A lone arginine near the N-terminus is the only charged residue at this site on the toxin MazF from Hyphomicrobiales. The rest of the site consists largely of hydrophobic side chains, serines and threonines.

Target sequence: MKRGDIVIVALPGDLGKPRPALILQSDLFSETGSVVLVPITSTVVESMIRLTVQPKPGNGLRELSQIMTDRITTTGRVKVGQVIGRLDQETMQEVSKRLTLFLGLV

Starting minibinder, 94 residues: SDDIDFGDGPLTDEDAARFNRLLRRFYRELYAAVLAGGANDPRFQRFARIQKMLDRLDELAEGESPETAALRREAHRLYAIVAVMIALYQEANS

Modelled complex:
Amino acid sequence: MKRGDIVIVALPGDLGKPRPALILQSDLFSETGSVVLVPITSTVVESMIRLTVQPKPGNGLRELSQIMTDRITTTGRVKVGQVIGRLDQETMQEVSKRLTLFLGLV
Amino acid sequence: SDDIDFGDGPLTDEDAARFNRLLRRFYRELYAAVLAGGANDPRFQRFARIQKMLDRLDELAEGESPETAALRREAHRLYAIVAVMIALYQEANS
Repeated sequence: MKRGDIVIVALPGDLGKPRPALILQSDLFSETGSVVLVPITSTVVESMIRLTVQPKPGNGLRELSQIMTDRITTTGRVKVGQVIGRLDQETMQEVSKRLTLFLGLV
Repeated sequence: SDDIDFGDGPLTDEDAARFNRLLRRFYRELYAAVLAGGANDPRFQRFARIQKMLDRLDELAEGESPETAALRREAHRLYAIVAVMIALYQEANS
């Protein structure tokens, strides 16, 4: 798996319900026991931080979705399921801008 | 090198707290370097070792106290932020 991949994962607090998530870690560290990601939700809200994305054949999403850049988390690699798609480069650049803003790196 | 040897377990409050202090220090140094617009190879090597230390914390979690579990969750939160900062830095310099 690589940065920008969309995977299915079961996260704490979701009571075992699998959901899509976006891989954020550097490709230089792709073999780690802990995987760094943000969840993707179909519950779209107005936000300056979260990024709303359309479903596309390349990203594996089935409906209008929102990348929750304010919910950076880790999970064990063994809990990361199937890669279902990948964000294009332009969308990943926008994700990076939102993460930079959220982390105060402006 | 200030790597921490956690031994064979179980993970202690003291060692989890030491790891969190090391990670906070690394975060501060990385944050300053990003604001100054610099980068170098030693920070990537250091992060690879931090990553191995986090894997070791998780391997030793069996039998941990509730306080140690809370410190390990904090370690994961800090680690995730640092990992994203490194990824953003690499992207900006590629």

All structures here are generated by a model, and every effect on binding is predicted from those interfaces rather than measured.

In the starting design, binder helix 3 lies across the site, from target T74 to the arginine, R3. Helix 2 meets the target stretch from F29 to S34, and helix 1 reaches target G104 and L105. Each round makes one mutation in the best design so far.

## Round 1: E91A

E91A appears highly detrimental to predicted binding. In the starting design, E91 on binder helix 3 forms a salt bridge with target R3 and a hydrogen bond with target S96. Alanine can make neither, which may be why the variant cannot be placed reliably on the target.

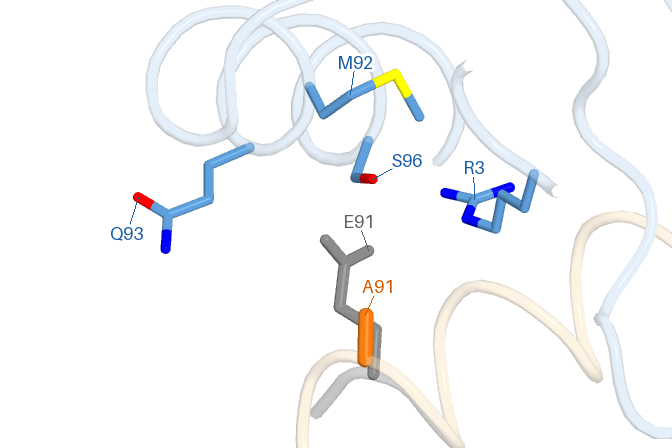
E91A, with the old side chain in gray, the new one in orange, and target R3, M92, Q93 and S96 in blue. Here and below, any dashes link polar atoms that lie close in one sampled model; the text follows the consensus of the predictions, so the two can differ.

## Round 2: L54Y

After L54Y, the binder is expected to show a large loss in affinity relative to the starting design. L54, on binder helix 2, only grazes target S34, and the tyrosine variant has no well-defined binding mode. A lightly engaged position may still lack room for a rigid aromatic ring.

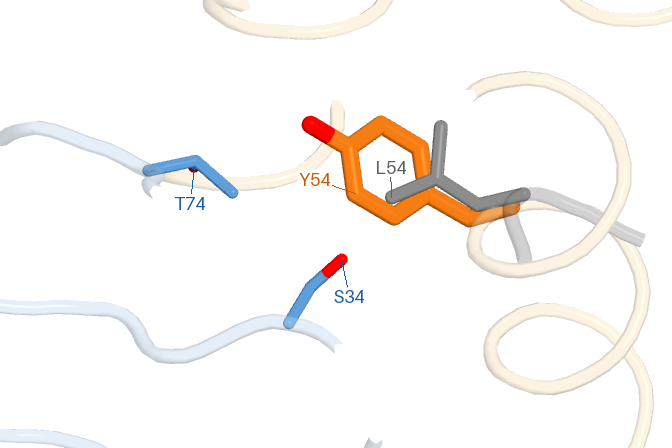
L54Y beside target S34 and T74.

## Round 3: E91Q

Predicted binding after E91Q is far weaker, and the complex is uncertain. Glutamine keeps the length of glutamate and could in principle hydrogen-bond to target S96, but it cannot form a salt bridge with target R3. This points to the negative charge as the important feature.

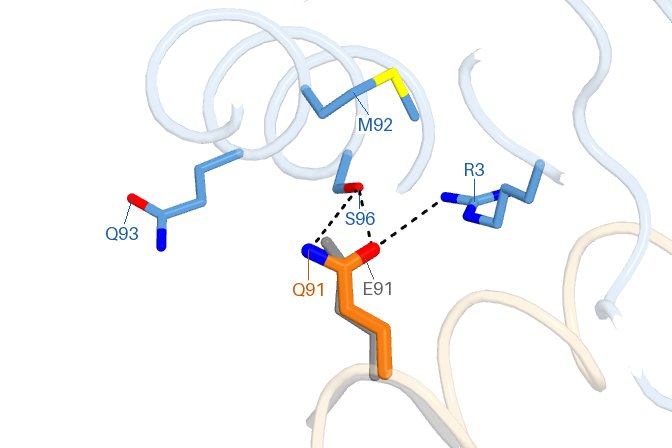
E91Q with target R3, M92, Q93 and S96.

## Round 4: E91N

Following E91N, the binder is predicted to hold the target much less tightly. No dependable arrangement of the chains emerges. Asparagine is both neutral and shorter than glutamate, so it gives up the charge pairing with target R3 and may also fall short of target S96.

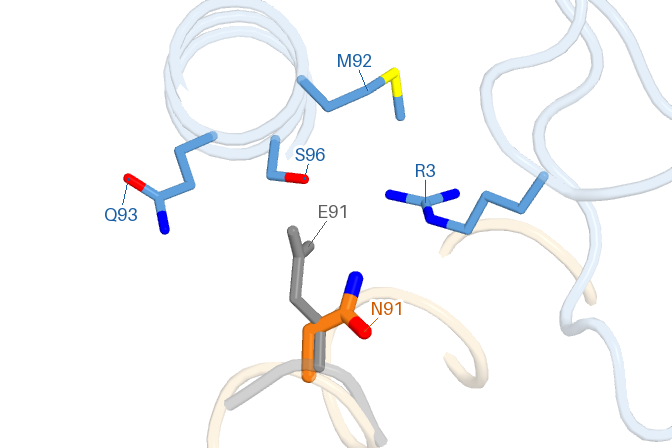
E91N, laid onto the earlier design's pose, with target R3, M92, Q93 and S96.

## Round 5: Y79F

In this binder, Y79F sharply reduces computed binding. Y79, on binder helix 3, rests against target V36. Phenylalanine keeps the ring, yet the variant's position on the target becomes uncertain. The hydroxyl therefore seems to matter, although it shows no hydrogen bond to the target that would explain why.

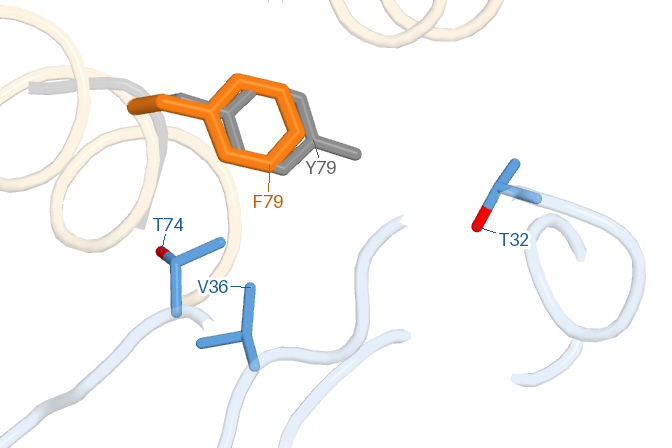
Y79F near target T32, V36 and T74.

## Round 6: N40D

Predicted affinity following N40D turns out higher, and the mutation is carried forward. Neither asparagine nor aspartate at this binder loop position touches the target steadily, and binder Q90 loses its packing against target L28. The contacts do not explain the gain. One possibility is that aspartate steadies the start of nearby helix 2, where negative charge is generally favorable.

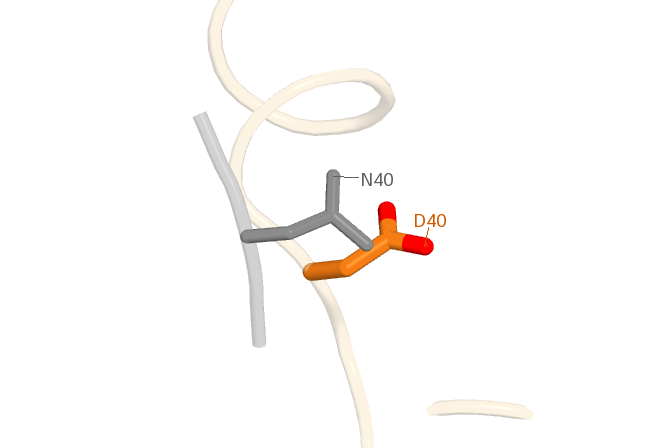
N40D, with no target residue close enough to be drawn.

## Round 7: E91Q

E91Q, now made alongside N40D, again appears highly detrimental to predicted binding. The salt bridge to target R3 and the hydrogen bond to target S96 give way to a complex that cannot be modelled with confidence. The acid added in the binder loop seems to be no substitute for one facing the arginine.

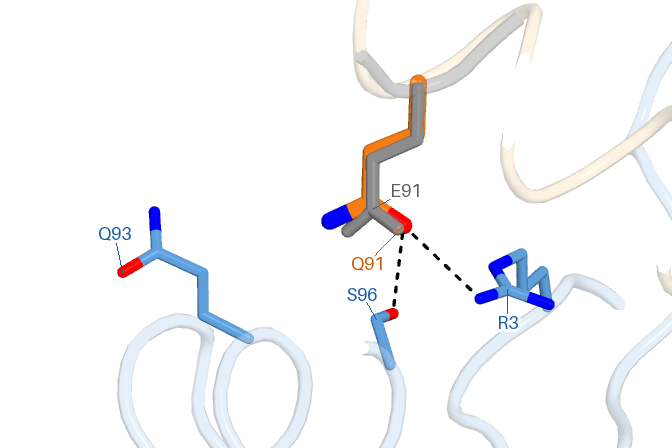
E91Q with target R3, Q93 and S96.

## Round 8: A87L

After A87L, the binder is expected to lose much affinity relative to the best design so far. The methyl group of A87, on binder helix 3, sits against target R3 and S26. With leucine there is no convincing docked structure, plausibly because the longer side chain holds the helix away from the target.

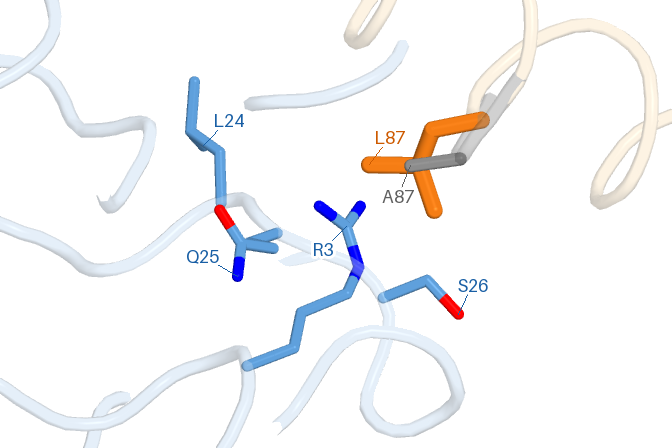
A87L beside target R3, L24, Q25 and S26.

## Round 9: V84Y

Modelled binding after V84Y is far weaker. V84, on binder helix 3, nestles among target L24, I72, L99 and L103, a hydrophobic cluster well suited to a compact aliphatic group. Tyrosine brings a large ring and a polar tip that probably cannot be accommodated there, and the variant finds no reliable fit.

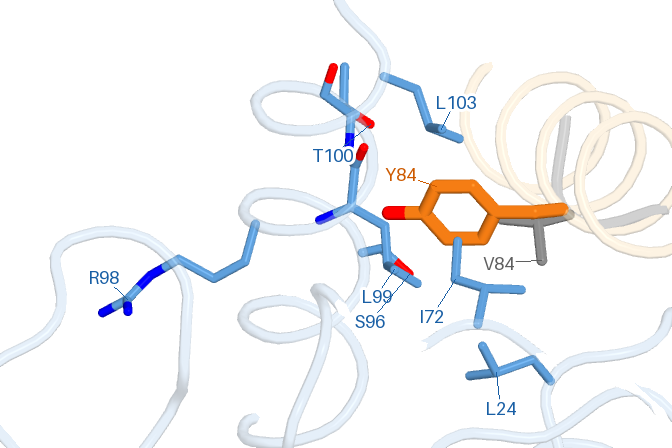
V84Y, laid onto the earlier design's pose, with target residues including L24, I72, L99 and L103.

## Round 10: F47S

Following F47S, the binder is predicted to bind much less tightly. F47, on binder helix 2, packs against target F29, pairing aromatic side chains. Serine is small and polar and would leave that ring less covered, a likely reason why the complex is no longer well defined.

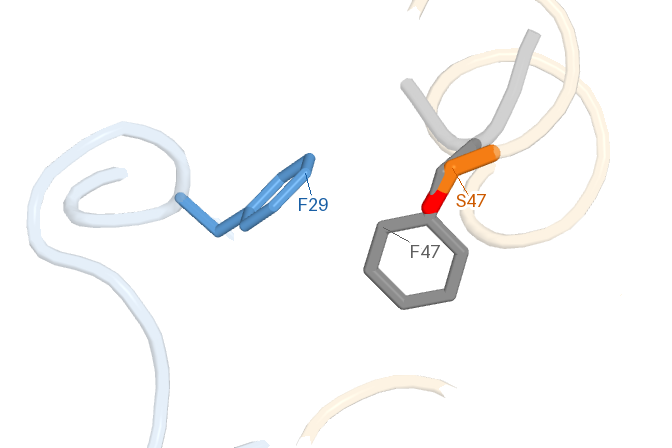
F47S next to target F29.

## Round 11: Y31L

Y31L reduces computed binding. Y31, on binder helix 1, hydrogen-bonds to the backbone of target G104 and lies against target L105, whereas leucine lacks the hydroxyl and only brushes L105. Binder L35 also loses target L105, binder A80 loses target T73, and the hydrogen bond from binder H76 to target T74 becomes a backbone one. Tyrosine seems to secure the target's C-terminal end through both ring and hydroxyl.

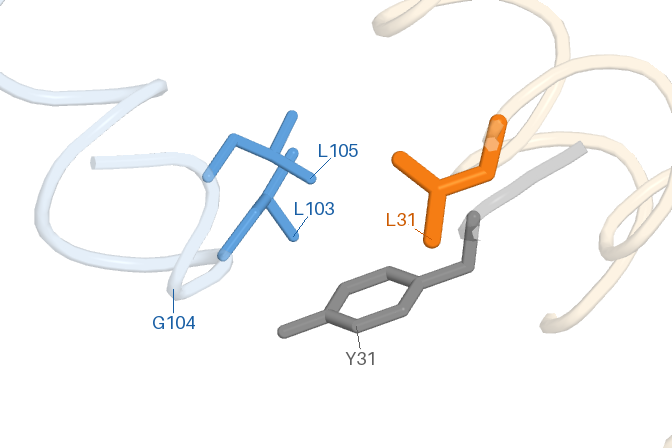
Y31L with target L103, G104 and L105.

## Round 12: Y31T

Predicted affinity following Y31T turns out lower. Threonine offers a hydroxyl but makes no lasting contact with target G104, L105 or any other target residue. Packing is also lost between binder L35 and target L105, and between binder Q51 and target F29. Together with Y31L, this suggests that the position benefits from the reach of tyrosine.

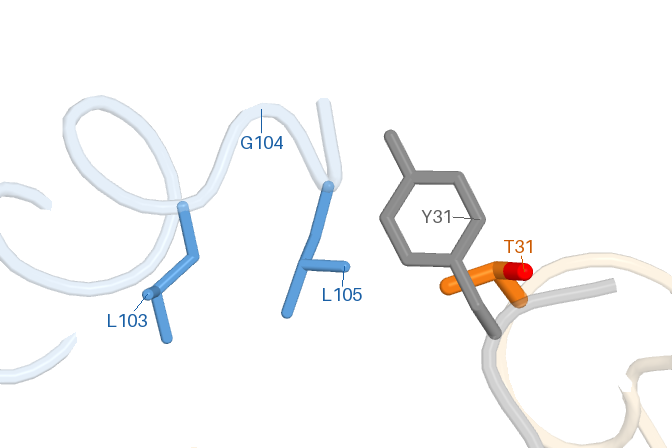
Y31T with target L103, G104 and L105.

## Round 13: V34I

V34I appears beneficial to predicted binding and joins N40D in the best design so far. V34, on binder helix 1, makes only glancing contact with target L105, and isoleucine has no persistent target contact, so the interface offers no explanation. The extra carbon may improve packing within the binder.

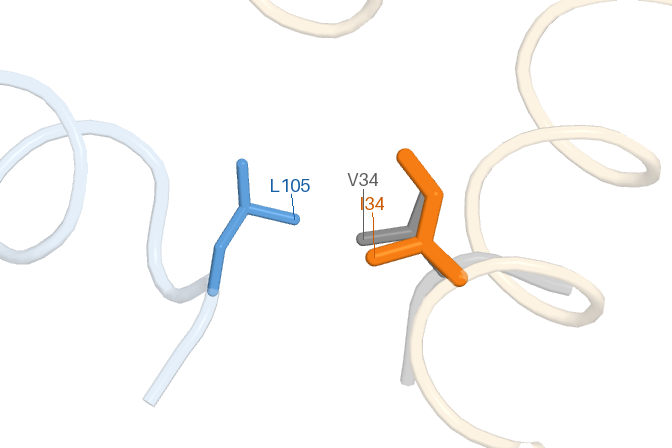
V34I near target L105.

## Round 14: A87V

After A87V, the binder is expected to roughly match the best design so far in affinity, and alanine is retained. Valine contacts target R3 and S26 as alanine does, while binder I86 loses its packing against target F29. Read alongside A87L, this suggests room for a small branched side chain but not for leucine.

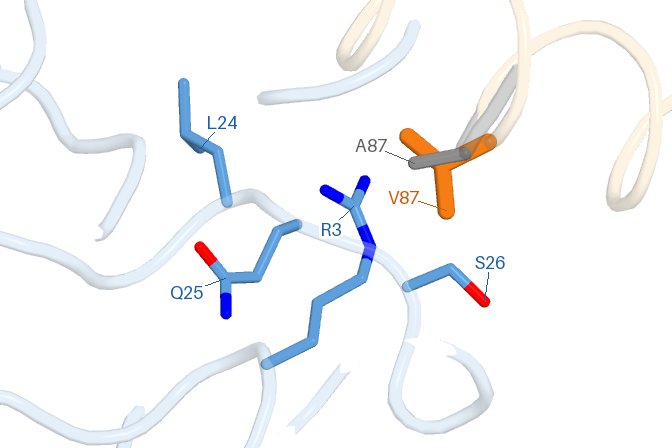
A87V beside target R3, L24, Q25 and S26.

## Round 15: R43L

Modelled binding after R43L is stronger, and the mutation is kept with N40D and V34I. Position 43, on binder helix 2, has no stable target contact before or after, so any reason is tentative. Leucine could help the helix pack, or removing a positive charge near its N-terminal end could stabilize it.

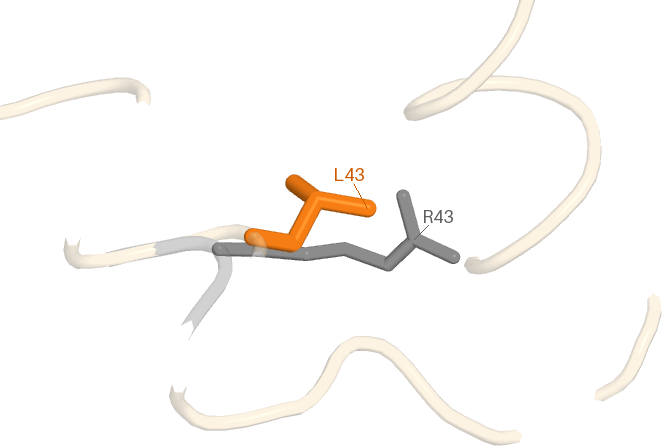
R43L, with no target residue near enough to show.

## Round 16: F47I

Following F47I, the binder is predicted to bind less tightly. Isoleucine still touches target F29, but binder Q51 loses both its packing against F29 and its hydrogen bond to that residue's backbone. Binder D55 also leaves target T32, while binder A80 gains target V36. The loss is milder than that of F47S on an earlier design, suggesting that a hydrophobic side chain partly replaces the ring.

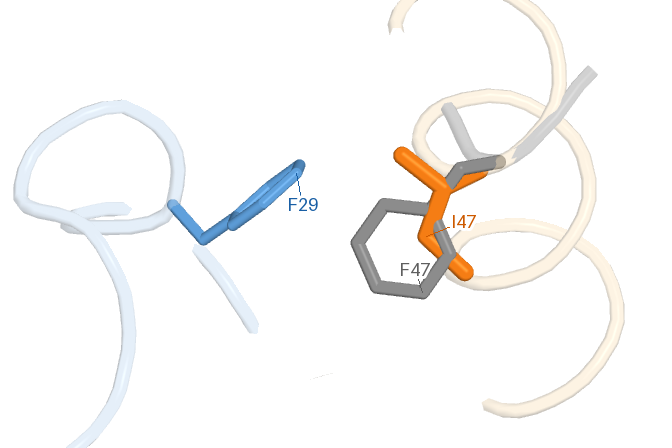
F47I next to target F29.

## Round 17: V84A

V84A greatly reduces computed binding and leaves the binder's placement in doubt. Alanine lacks the branching methyl groups that valine presents to target L24, I72, L99 and L103, and probably leaves a cavity among them. Since tyrosine also fares badly, this cluster seems selective for size.

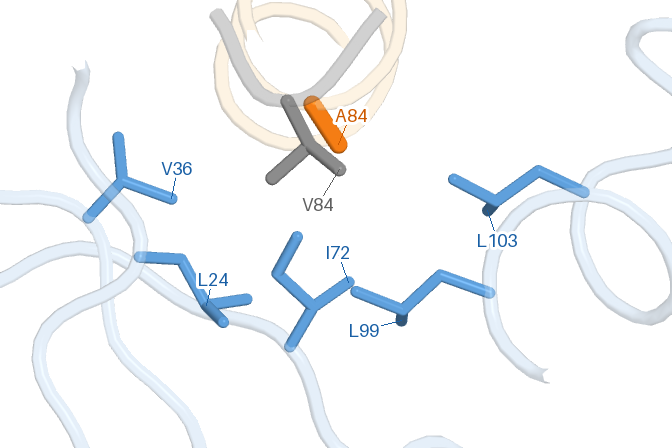
V84A among target L24, V36, I72, L99 and L103.

## Round 18: Y79A

Predicted affinity following Y79A turns out far lower. In the best design so far, Y79 packs against target V36 and T74, and alanine holds neither. Binder A80 picks up V36, but binder Q51 and D55 lose their contacts with target F29 and T32, respectively. Lost ring packing may contribute, although Y79F indicates that the ring alone is not enough.

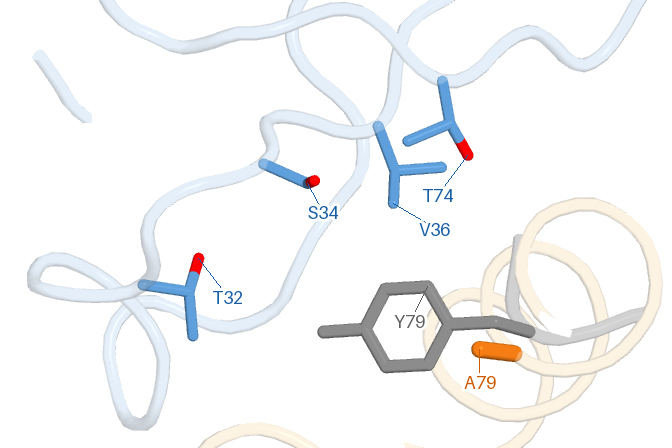
Y79A near target T32, S34, V36 and T74.

## Round 19: H76N

H76N appears detrimental to predicted binding. H76, on binder helix 3, hydrogen-bonds to target T74, whereas the asparagine variant packs against T74 and makes a backbone hydrogen bond. Binder D55 trades packing against target T32 for packing against target G33 and hydrogen bonds to target S34, and binder Q51 releases target F29. The new contacts apparently do not make up for those lost.

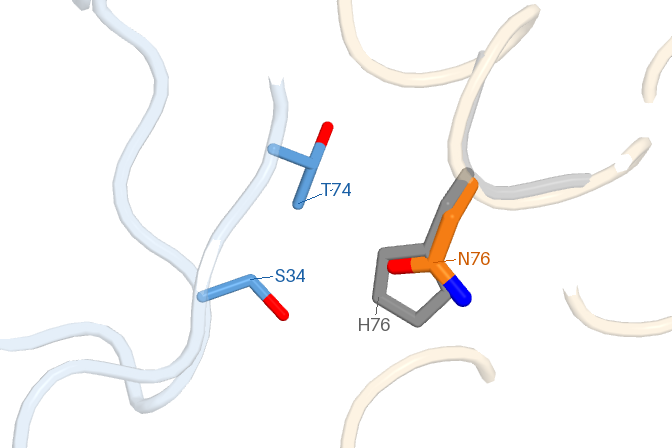
H76N with target S34 and T74.

## What the predictions favor

The best design overall carries V34I, N40D and R43L, has a confidently modelled interface, and is predicted to bind far better than the start.

Final sequence: SDDIDFGDGPLTDEDAARFNRLLRRFYRELYAAILAGGADDPLFQRFARIQKMLDRLDELAEGESPETAALRREAHRLYAIVAVMIALYQEANS

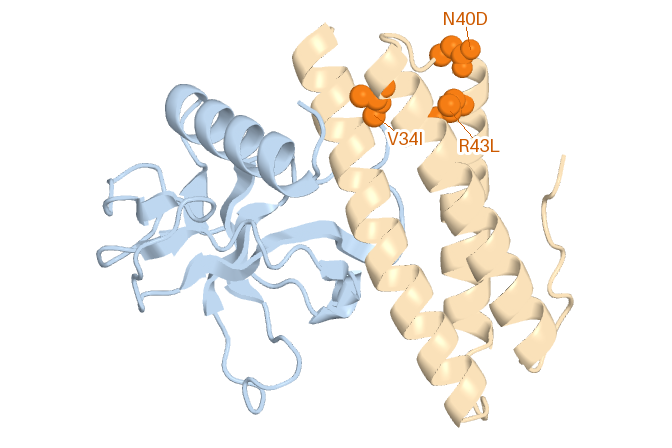
The final complex, with the target in pale blue, the binder in pale orange, and the side chains changed by V34I, N40D and R43L as orange spheres.

None of the retained side chains touches the target steadily, so their benefit is probably indirect. The predictions favor preserving the established contacts and seeking gains around them.

Binder helix 3 carries most of the interface. The favored residues are glutamate at 91 for target R3 and S96, a valine-sized hydrophobe at 84 for target L24, I72, L99 and L103, and alanine or valine at 87. Tyrosine at 79 and histidine at 76 suit the patch around target V36 and T74. On the other helices, the predictions favor phenylalanine at 47 against target F29 and tyrosine at 31 against target G104 and L105.

They disfavor neutralizing binder position 91, placing leucine at 87 or tyrosine at 54 or 84, shrinking 84, replacing the histidine at 76 with asparagine, removing the rings at 31 and 47, and trimming even the hydroxyl from 79.